Designing a minibinder against bacterial nicotinamidase

The target is a bacterial nicotinamidase, an enzyme that hydrolyzes nicotinamide to nicotinic acid.

Target sequence: MLKIEETDALLVVDVQNDFCTGGALPVPFGERVVSPINSMLKFFDHIVFTRDWHPEDHCSFSFEPEFRDGSWPVHCIEDTPGAEFHPDLRVPVDALIINKATDSGREAYSGFDRTGLAEMLRRRGVERVFVAGLTLDYCVRTTVLDALQEGFSTILVEDGVRAVLPENTTSILEELRAAGAETVRSNGIQ

The starting design is a helical minibinder of 64 residues: MSEEEIAEEIKEMTESEKKSYAFFLLQDLAQKEKHREEFEEFREEFYKNINDEFLIELYKLLRQ

The two are predicted to dock like this:
């Protein structure tokens, strides 16, 4: 059992309606991350929730996807139900919420990308981050890699993530471990 | 992941999850020069009504 310390933070990435059942761009079984994440909240003194918060004219959107250009169907538009957190996700009243990908002219996947997250975590004395949420292959992956680059000890919560392509889960986990991340399951912490 | 394992996951997906899965499979297929003609065929079908057989064949093609 891994003991959670006061210098540990939980980063909950993009657990939003549009990425779950009924949303504009659902991740297969994306809502299954909610229960493991909720089970961990009580152990952490520092919890951060990120969310895609796109303007309507965000540069990443394509109404007819071209597949080769990295564009996305419209999703997570600011101030819409699709951009809200999943209703069963237990967001504490005092949780830090980071809106990302808010600039119309710029794509951003990582919770660290120009959000000030690294500095905010350091000011709170955070030394180690645990990452969960959606999607393993995009926003979670890039958030883990950025956390490592920012100097945080980084742990991915295996049962707290889902990939849009579930067949790539093992290879992505291997990539993140090779980059220096460790992995745990939600029931492996105390 | 075996073809049988992904077929079981596909079977349990909702229609919107299947559409989303197809989108990302096509994004990967678009990167593969050797499958350019197949990509165009699957891309055309993506805008229509897709089914489990479409997804399984797309998955299999990506593993070649």
């Amino acid at each position: 059992m891994l003991k959670i310390e006061e210098t540990d933070a939980l980063l909950v990435v993009d657990v939003q309606n549009d990425f779950c059942t009924g949303g504009a761009l659902p991740v297969p079984f994306g809502e299954r991350v909610v229960s493991p994440i909720n089970s961990m909240l009580k152990f952490f003194d520092h919890i951060v929730f990120t969310r895609d918060w796109h303007p309507e004219d965000h540069c990443s959107f394509s109404f007819e996807p071209e597949f080769r250009d990295g564009s996305w169907p419209v999703h997570c538009i600011e101030d819409t139900p699709g951009a809200e957190f999943h209703p069963d996700l237990r967001v504490p009243v005092d949780a830090l919420i980071i809106n990302k990908a808010t600039d119309s002219g710029r794509e951003a996947y990582s919770g660290f990308d120009r959000t000030g997250l690294a500095e905010m975590l350091r000011r709170r004395g955070v030394e180690r981050v645990f990452v969960a949420g959606l999607t393993l292959d995009y926003c979670v992956r890039t958030t883990v890699l950025d956390a490592l680059q920012e100097g945080f000890s980084t742990i991915l919560v295996e049962d707290g993530v889902r990939a849009v392509l579930p067949e790539n889960t093992t290879s992505i986990l291997e990539e993140l471990r090779a980059a220096g991340a460790e992995t745990v399951r939600s029931n492996g912490i105390q | 992941m075996s073809e049988e394992e992904i077929a079981e996951e596909i079977k349990e997906m909702t229609e919107s999850e299947k559409k989303s899965y197809a989108f990302f499979l096509l994004q990967d297929l678009a990167q593969k020069e050797k499958h350019r003609e197949e990509f165009e065929e699957f891309r055309e079908e993506f805008y229509k009504n897709i089914n489990d057989e479409f997804l399984i064949e797309l998955y299999k093609l990506l593993r070649q």

The site consists mostly of target loops, in three stretches: Thr21 to Arg32, Pro65 to Pro73, and Val164 to Glu167, together with Tyr138. All structures here are computed, and every statement about binding comes from a prediction rather than a measurement. Each design makes one or more swaps in the parent sequence, meaning the best binder so far.

1. Problem: Binder Glu17 lies against target Pro26 and Pro28 and hydrogen-bonds to the backbone of target Phe29, while binder Glu40 has no steady partner. What do Glu17Asp and Glu40Tyr do? Solution: The pair is predicted to destabilize the complex and is dropped. Asp17 bonds to target Thr21 instead of Phe29 and loses Pro26, while Tyr40 finds no lasting contact. The shorter acid probably cannot reach the backbone, though neither swap is isolated.

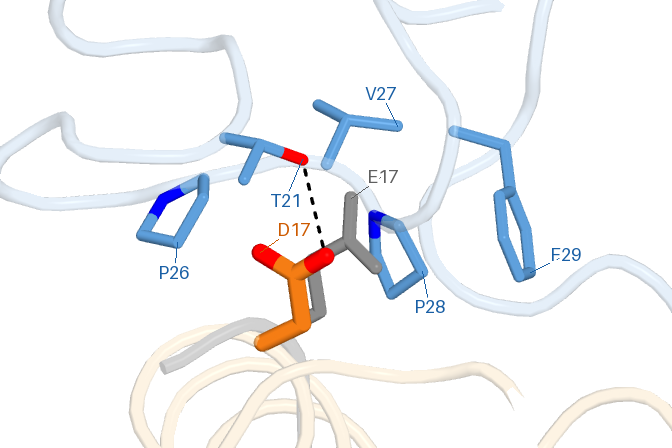
Glu17Asp beside target Thr21 and Pro26 to Phe29, with the old side chain gray, the new one orange and target residues blue. In every panel, a dashed line is a polar contact in that particular model; the discussion ignores those that don't recur across predictions.

2. Problem: What if Glu17Gln alone replaces the acid that bonds to the target's Phe29 backbone? Solution: Predicted binding is greatly reduced, and Glu17 stays. Gln17 still meets both target prolines, but its hydrogen bond moves to target Thr21. A charged carboxylate accepts a backbone hydrogen bond more strongly than an amide does, so this position seems to need glutamate's charge as well as its length.

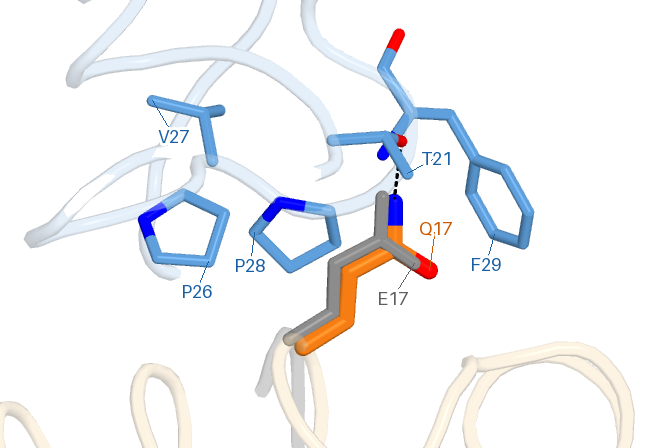
Glu17Gln with target Thr21, Pro26, Pro28 and Phe29.

3. Problem: Binder Glu9 grazes target Phe29 and Pro166, Ser16 grazes target Pro26, and Glu17 holds the Phe29 backbone. How do Glu9Gln, Ser16Phe and Glu17Asp fare? Solution: The trio is expected to reduce affinity, so the parent sequence stands. Gln9 and Phe16 remain peripheral, and Asp17 again turns to target Thr21. The missing backbone bond is a plausible cause.

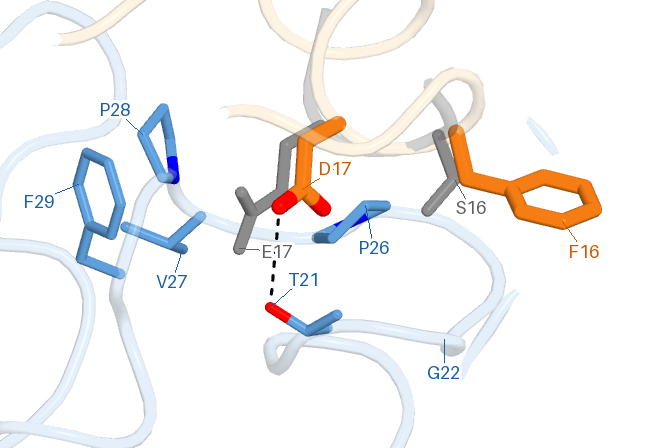
Glu17Asp and Ser16Phe near target Thr21, Pro26, Pro28 and Phe29.

4. Problem: Binder Tyr21 covers target Leu165 to Glu167 and hydrogen-bonds to Glu167. Binder Phe23 sits among target Pro65, Phe67 and Pro73, and Glu40 is unengaged. What follows from Tyr21Arg, Phe23Tyr and Glu40Pro? Solution: This design is predicted to destabilize the complex severely and is discarded. It yields no reliable bound structure, so contacts cannot explain the result. Two interface rings change and a proline enters a helix, and any of these could contribute.

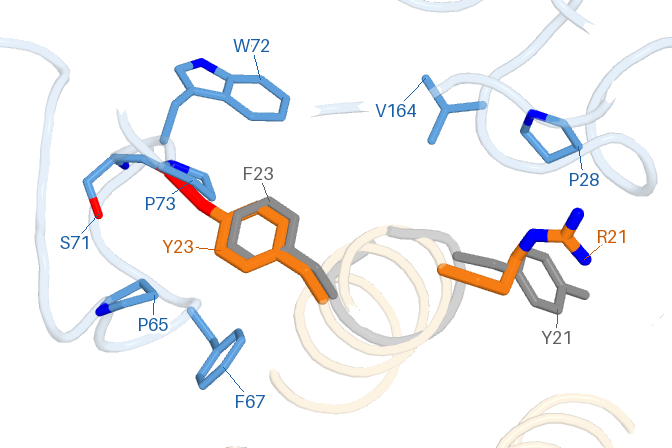
Phe23Tyr and Tyr21Arg with target Pro65, Phe67, Trp72, Pro73 and Val164.

5. Problem: Binder Glu9 skims target Phe29 and Pro166, and Phe23 rests on target Pro65, Phe67 and Pro73. What happens with Glu9Phe and Phe23Tyr? Solution: Predicted binding is sharply reduced, and neither is kept. Yet Phe9 reaches target Pro28, Phe29 and Pro166, while Tyr23 adds target Trp72 and a hydrogen bond to the Ser71 backbone. These gains do not explain the outcome. Burying a hydroxyl may be costly, but the bulk of Phe9 could also be responsible.

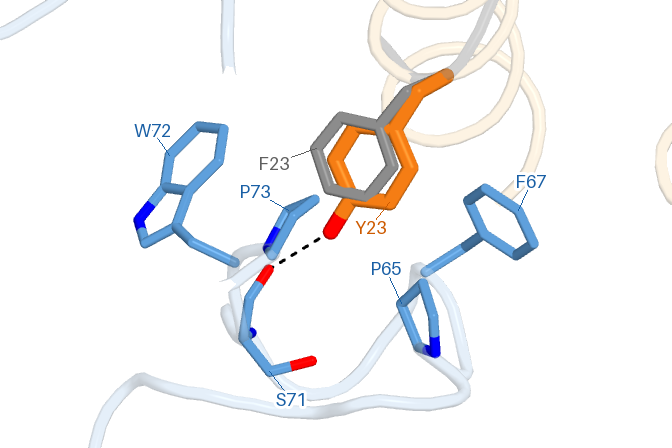
Phe23Tyr among target Pro65, Phe67, Ser71, Trp72 and Pro73.

6. Problem: Binder Arg43 leans on target Phe67. Does reversing its charge with Arg43Glu matter? Solution: Predicted binding is essentially unchanged, and the parent sequence is retained. Glu43 touches the same ring, suggesting that this contact depends more on the side chain's carbon stem than on its charged tip.

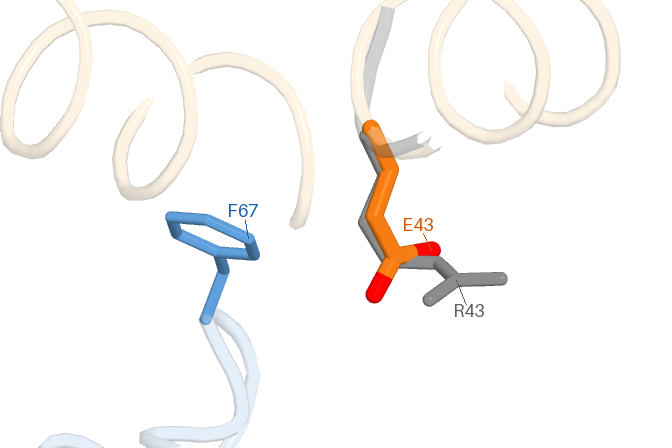
Arg43Glu next to target Phe67.

7. Problem: Binder Glu17 grips the target's Pro26 to Phe29 loop, Phe23 meets target Pro65, Phe67 and Pro73, and Asp28 brushes target Leu165 and Asn168. What comes of Glu17Tyr, Phe23Leu and Asp28Glu? Solution: The set is expected to reduce affinity greatly and is not adopted. The binder cannot be placed with confidence, leaving no contacts to interpret. Removing Glu17 is a suspect, given design 2, but the other swaps may share the cost.

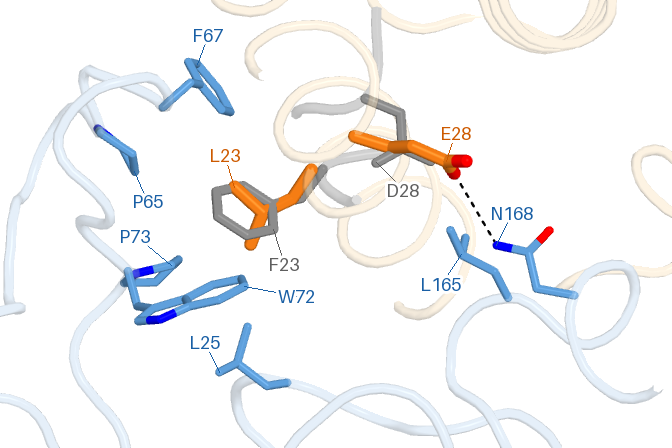
Phe23Leu and Asp28Glu with target Pro65, Phe67, Pro73, Leu165 and Asn168.

8. Problem: Binder Ser16 just reaches target Pro26, Arg43 contacts target Phe67, and Tyr59 contacts target Glu167. How do Ser16Thr, Arg43Leu and Tyr59Phe compare? Solution: Together they are predicted to destabilize the complex markedly, and they are set aside. Thr16 presses against Pro26 and the other two keep their partners, but binder Glu17 loses its bond to the Phe29 backbone. The branched threonine may nudge its neighbor out of position, although this design cannot establish that.

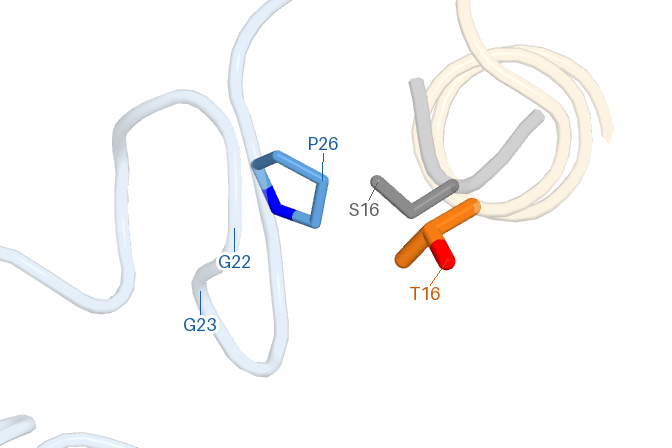
Ser16Thr beside target Gly22, Gly23 and Pro26.

9. Problem: Binder Tyr47 hydrogen-bonds to the backbone of target Pro65, while Arg63 has no regular contact. What is the effect of Tyr47Arg and Arg63Gln? Solution: Predicted binding stays about level, so the parent sequence continues. Arg47 gives up the bond and only skims target Glu64, and Gln63 grazes target Glu167. The tyrosine's hydrogen bond appears dispensable, at least in this pairing.

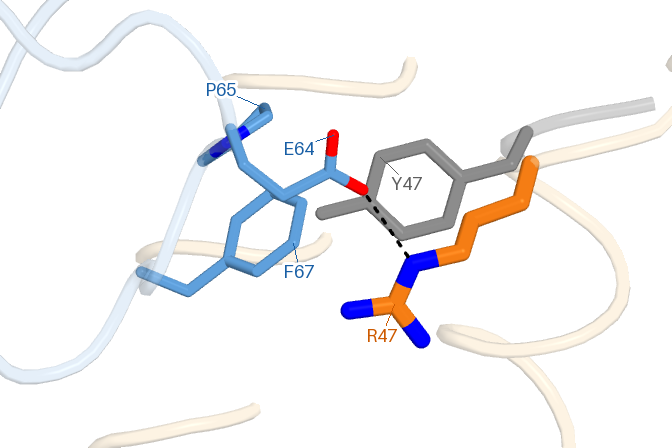
Tyr47Arg near target Glu64, Pro65 and Phe67.

10. Problem: Binder Glu9 makes only glancing contact with target Phe29 and Pro166. What does shortening it with Glu9Asp do? Solution: The swap is predicted to stabilize the complex, and this design becomes the parent sequence. Asp9 settles against Phe29, and binder Glu12 gains a salt bridge to target Arg32. The shorter side chain may let the binder's first helix sit more snugly.

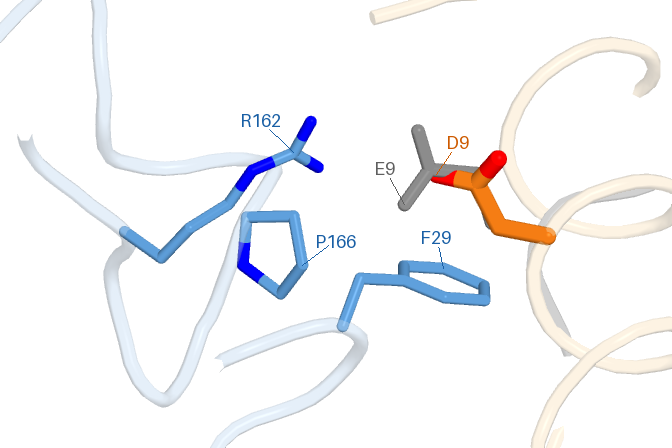
Glu9Asp with target Phe29, Arg162 and Pro166.

11. Problem: Binder Ser20 touches target Pro26 and hydrogen-bonds to its backbone. What does Ser20Thr change? Solution: Predicted binding is about the same, and the swap is not carried forward here. Thr20 preserves the bond and adds contact with target Leu25. Its extra methyl evidently fits, but offers no clear gain alone.

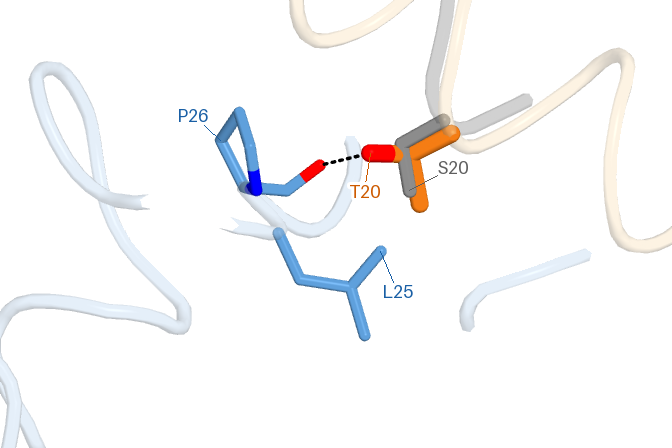
Ser20Thr against target Leu25 and Pro26.

12. Problem: Binder Glu12 contacts target Phe29 and pairs with target Arg32, while Tyr47 bonds to the target's Pro65 backbone. How do Glu12Tyr and Tyr47Met perform? Solution: They are expected to reduce affinity substantially, and both are dropped. Tyr12 keeps Phe29 without the salt bridge, and Met47 touches Pro65 without a hydrogen bond. Binder Glu17 also loses its Phe29 bond, and binder Ala30 lets go of target Arg68. A new salt bridge from binder Glu40 to Arg68 apparently cannot offset these scattered losses.

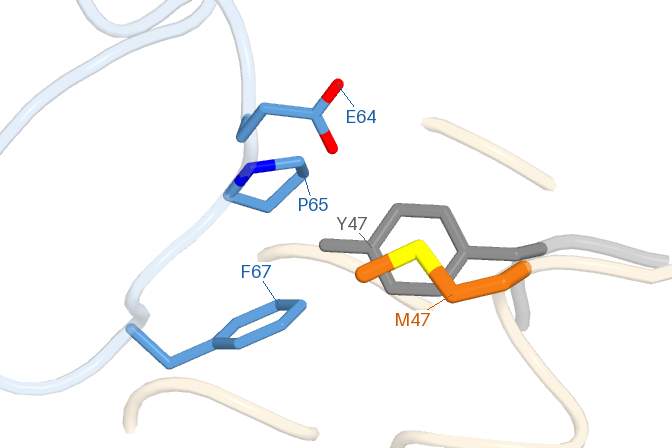
Tyr47Met beside target Glu64, Pro65 and Phe67.

13. Problem: Binder Ser20 bonds to target Pro26, Arg43 rests on target Phe67, and Tyr59 lies against target Glu167. What results from Ser20Thr, Arg43Lys and Tyr59Phe? Solution: Predicted binding is improved, and all three enter the parent sequence. Thr20 adds target Leu25, Lys43 keeps Phe67 and forms a salt bridge with target Glu66, and Phe59 stays on Glu167. Binder Glu17 gains target Val27, while the Glu12 bridge to target Arg32 disappears. Since Ser20Thr alone was neutral, the benefit probably involves the other swaps or the combination.

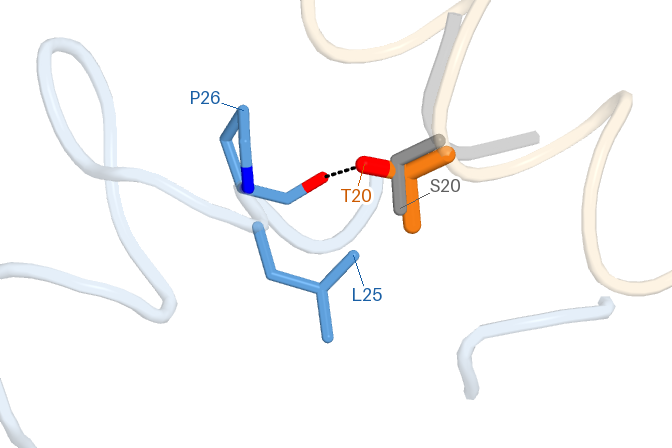
Ser20Thr alongside target Leu25 and Pro26.

14. Problem: Binder Phe23 spans target Pro65, Phe67 and Pro73. What happens with Phe23Ile? Solution: This swap is predicted to destabilize the complex, so Phe23 remains. Ile23 keeps Phe67 and Pro73 but loses Pro65. Isoleucine is also hydrophobic, so the broad, flat shape of the ring is probably what suits this patch.

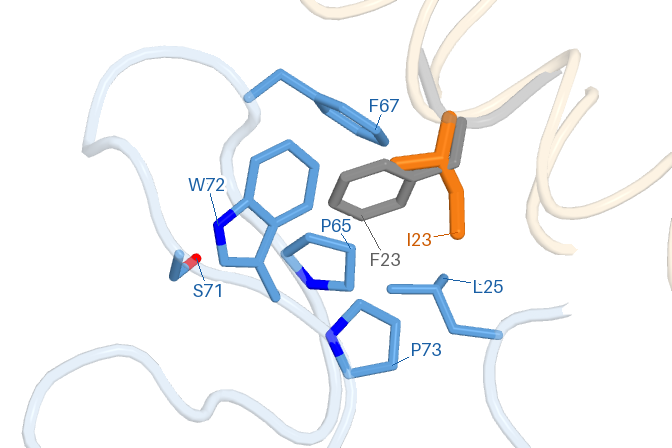
Phe23Ile among target Pro65, Phe67 and Pro73.

15. Problem: Binder Met13 covers target Pro28 and Phe29, and Phe46 meets target Phe67. What do Met13Leu and Phe46Val bring? Solution: Predicted binding is heavily reduced, and the parent sequence holds. Leu13 retains both partners, but Val46 has no steady target contact, and binder Glu17 slips off target Val27 and Pro28. Either lost packing around Phe67 or a disturbance near Glu17 could account for this.

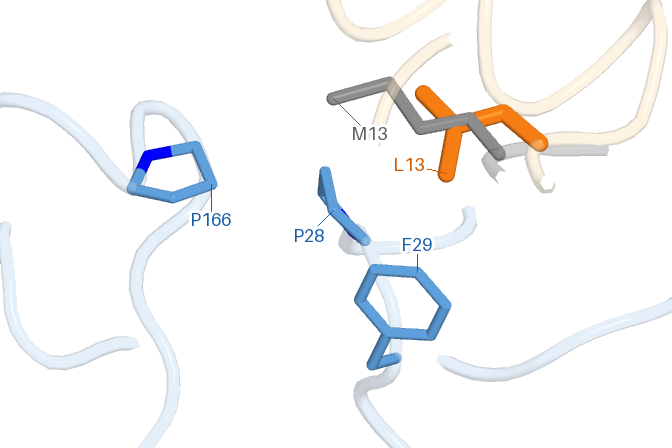
Met13Leu with target Pro28, Phe29 and Pro166.

16. Problem: Binder Ile6 brushes target Glu167. Binder Glu17 lies along target Pro26 to Pro28 and bonds to the Phe29 backbone, close to the like charge of target Glu31. How do Ile6Tyr and Glu17Leu fare? Solution: The design is expected to reduce affinity steeply and is discarded. No dependable binding arrangement emerges. Leucine would remove any repulsion from Glu31 but cannot accept the backbone hydrogen bond, which likely matters more. A contribution from Tyr6 cannot be excluded.

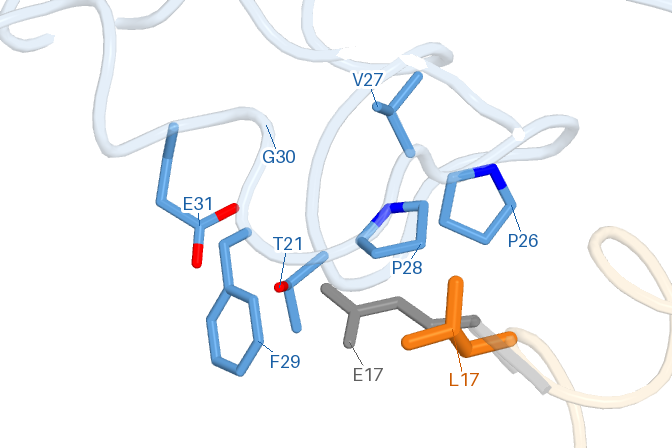
Glu17Leu beside target Pro26 to Glu31.

17. Problem: Binder Asp9 touches target Phe29, and Ser16 now rests against target Pro26. What do Asp9Met and Ser16Gly do? Solution: The pair is predicted to stabilize the complex, and both are kept. Met9 contacts both Phe29 and target Pro166, Gly16 only grazes Pro26, and binder Lys43 loses its bridge to target Glu66. Flexible, nonpolar methionine may suit the two rings, and glycine may ease crowding, but their contributions cannot be separated.

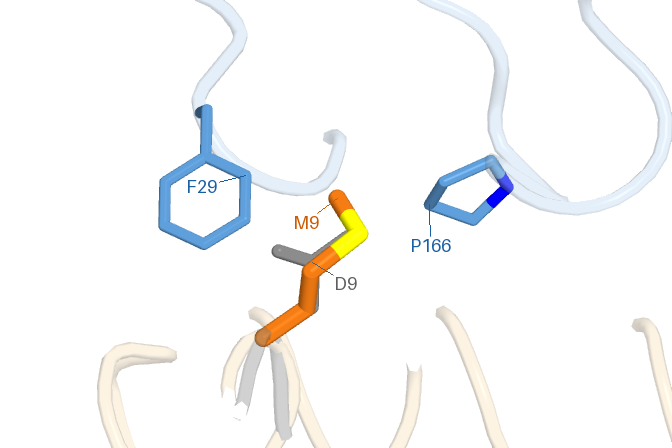
Asp9Met with target Phe29 and Pro166.

Design 17 is the best overall. It differs from the start by Glu9Met, Ser16Gly, Ser20Thr, Arg43Lys and Tyr59Phe, with a confidently modelled interface and greatly improved predicted binding.

Final sequence: MSEEEIAEMIKEMTEGEKKTYAFFLLQDLAQKEKHREEFEEFKEEFYKNINDEFLIELFKLLRQ

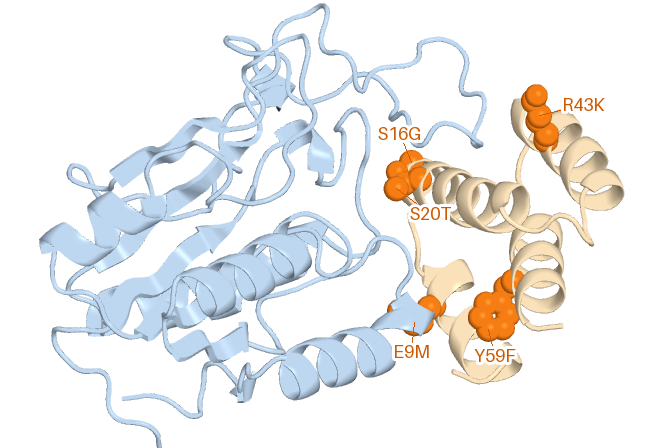
The final complex, with the target pale blue, the binder pale orange and side chains that differ from the start as orange spheres.

What does this target want? The predictions favor a binder whose second helix carries the interface. Glu17 supplies a full-length acid for the target's Phe29 backbone, serine or threonine at binder position 20 bonds to target Pro26, and Phe23 lays a plain aromatic ring against target Pro65, Phe67 and Pro73. Binder Tyr21 covers target Leu165 to Glu167, and Phe24 reaches target Leu25, Trp72 and Tyr138, though neither is tested alone.

Around this core, the favored design puts binder Met9 and Met13 against target Phe29, Gly16 beside target Pro26, and Leu26, Phe39 and Phe46 around target Phe67. Binder position 43 tolerates either charge, and salt bridges at the rim come and go as predicted binding improves. The predictions argue against replacing Glu17 or Phe23. They also suggest caution, on evidence from combined swaps only, about enlarging position 16, shrinking position 46, or placing aromatic rings at positions 9 and 12.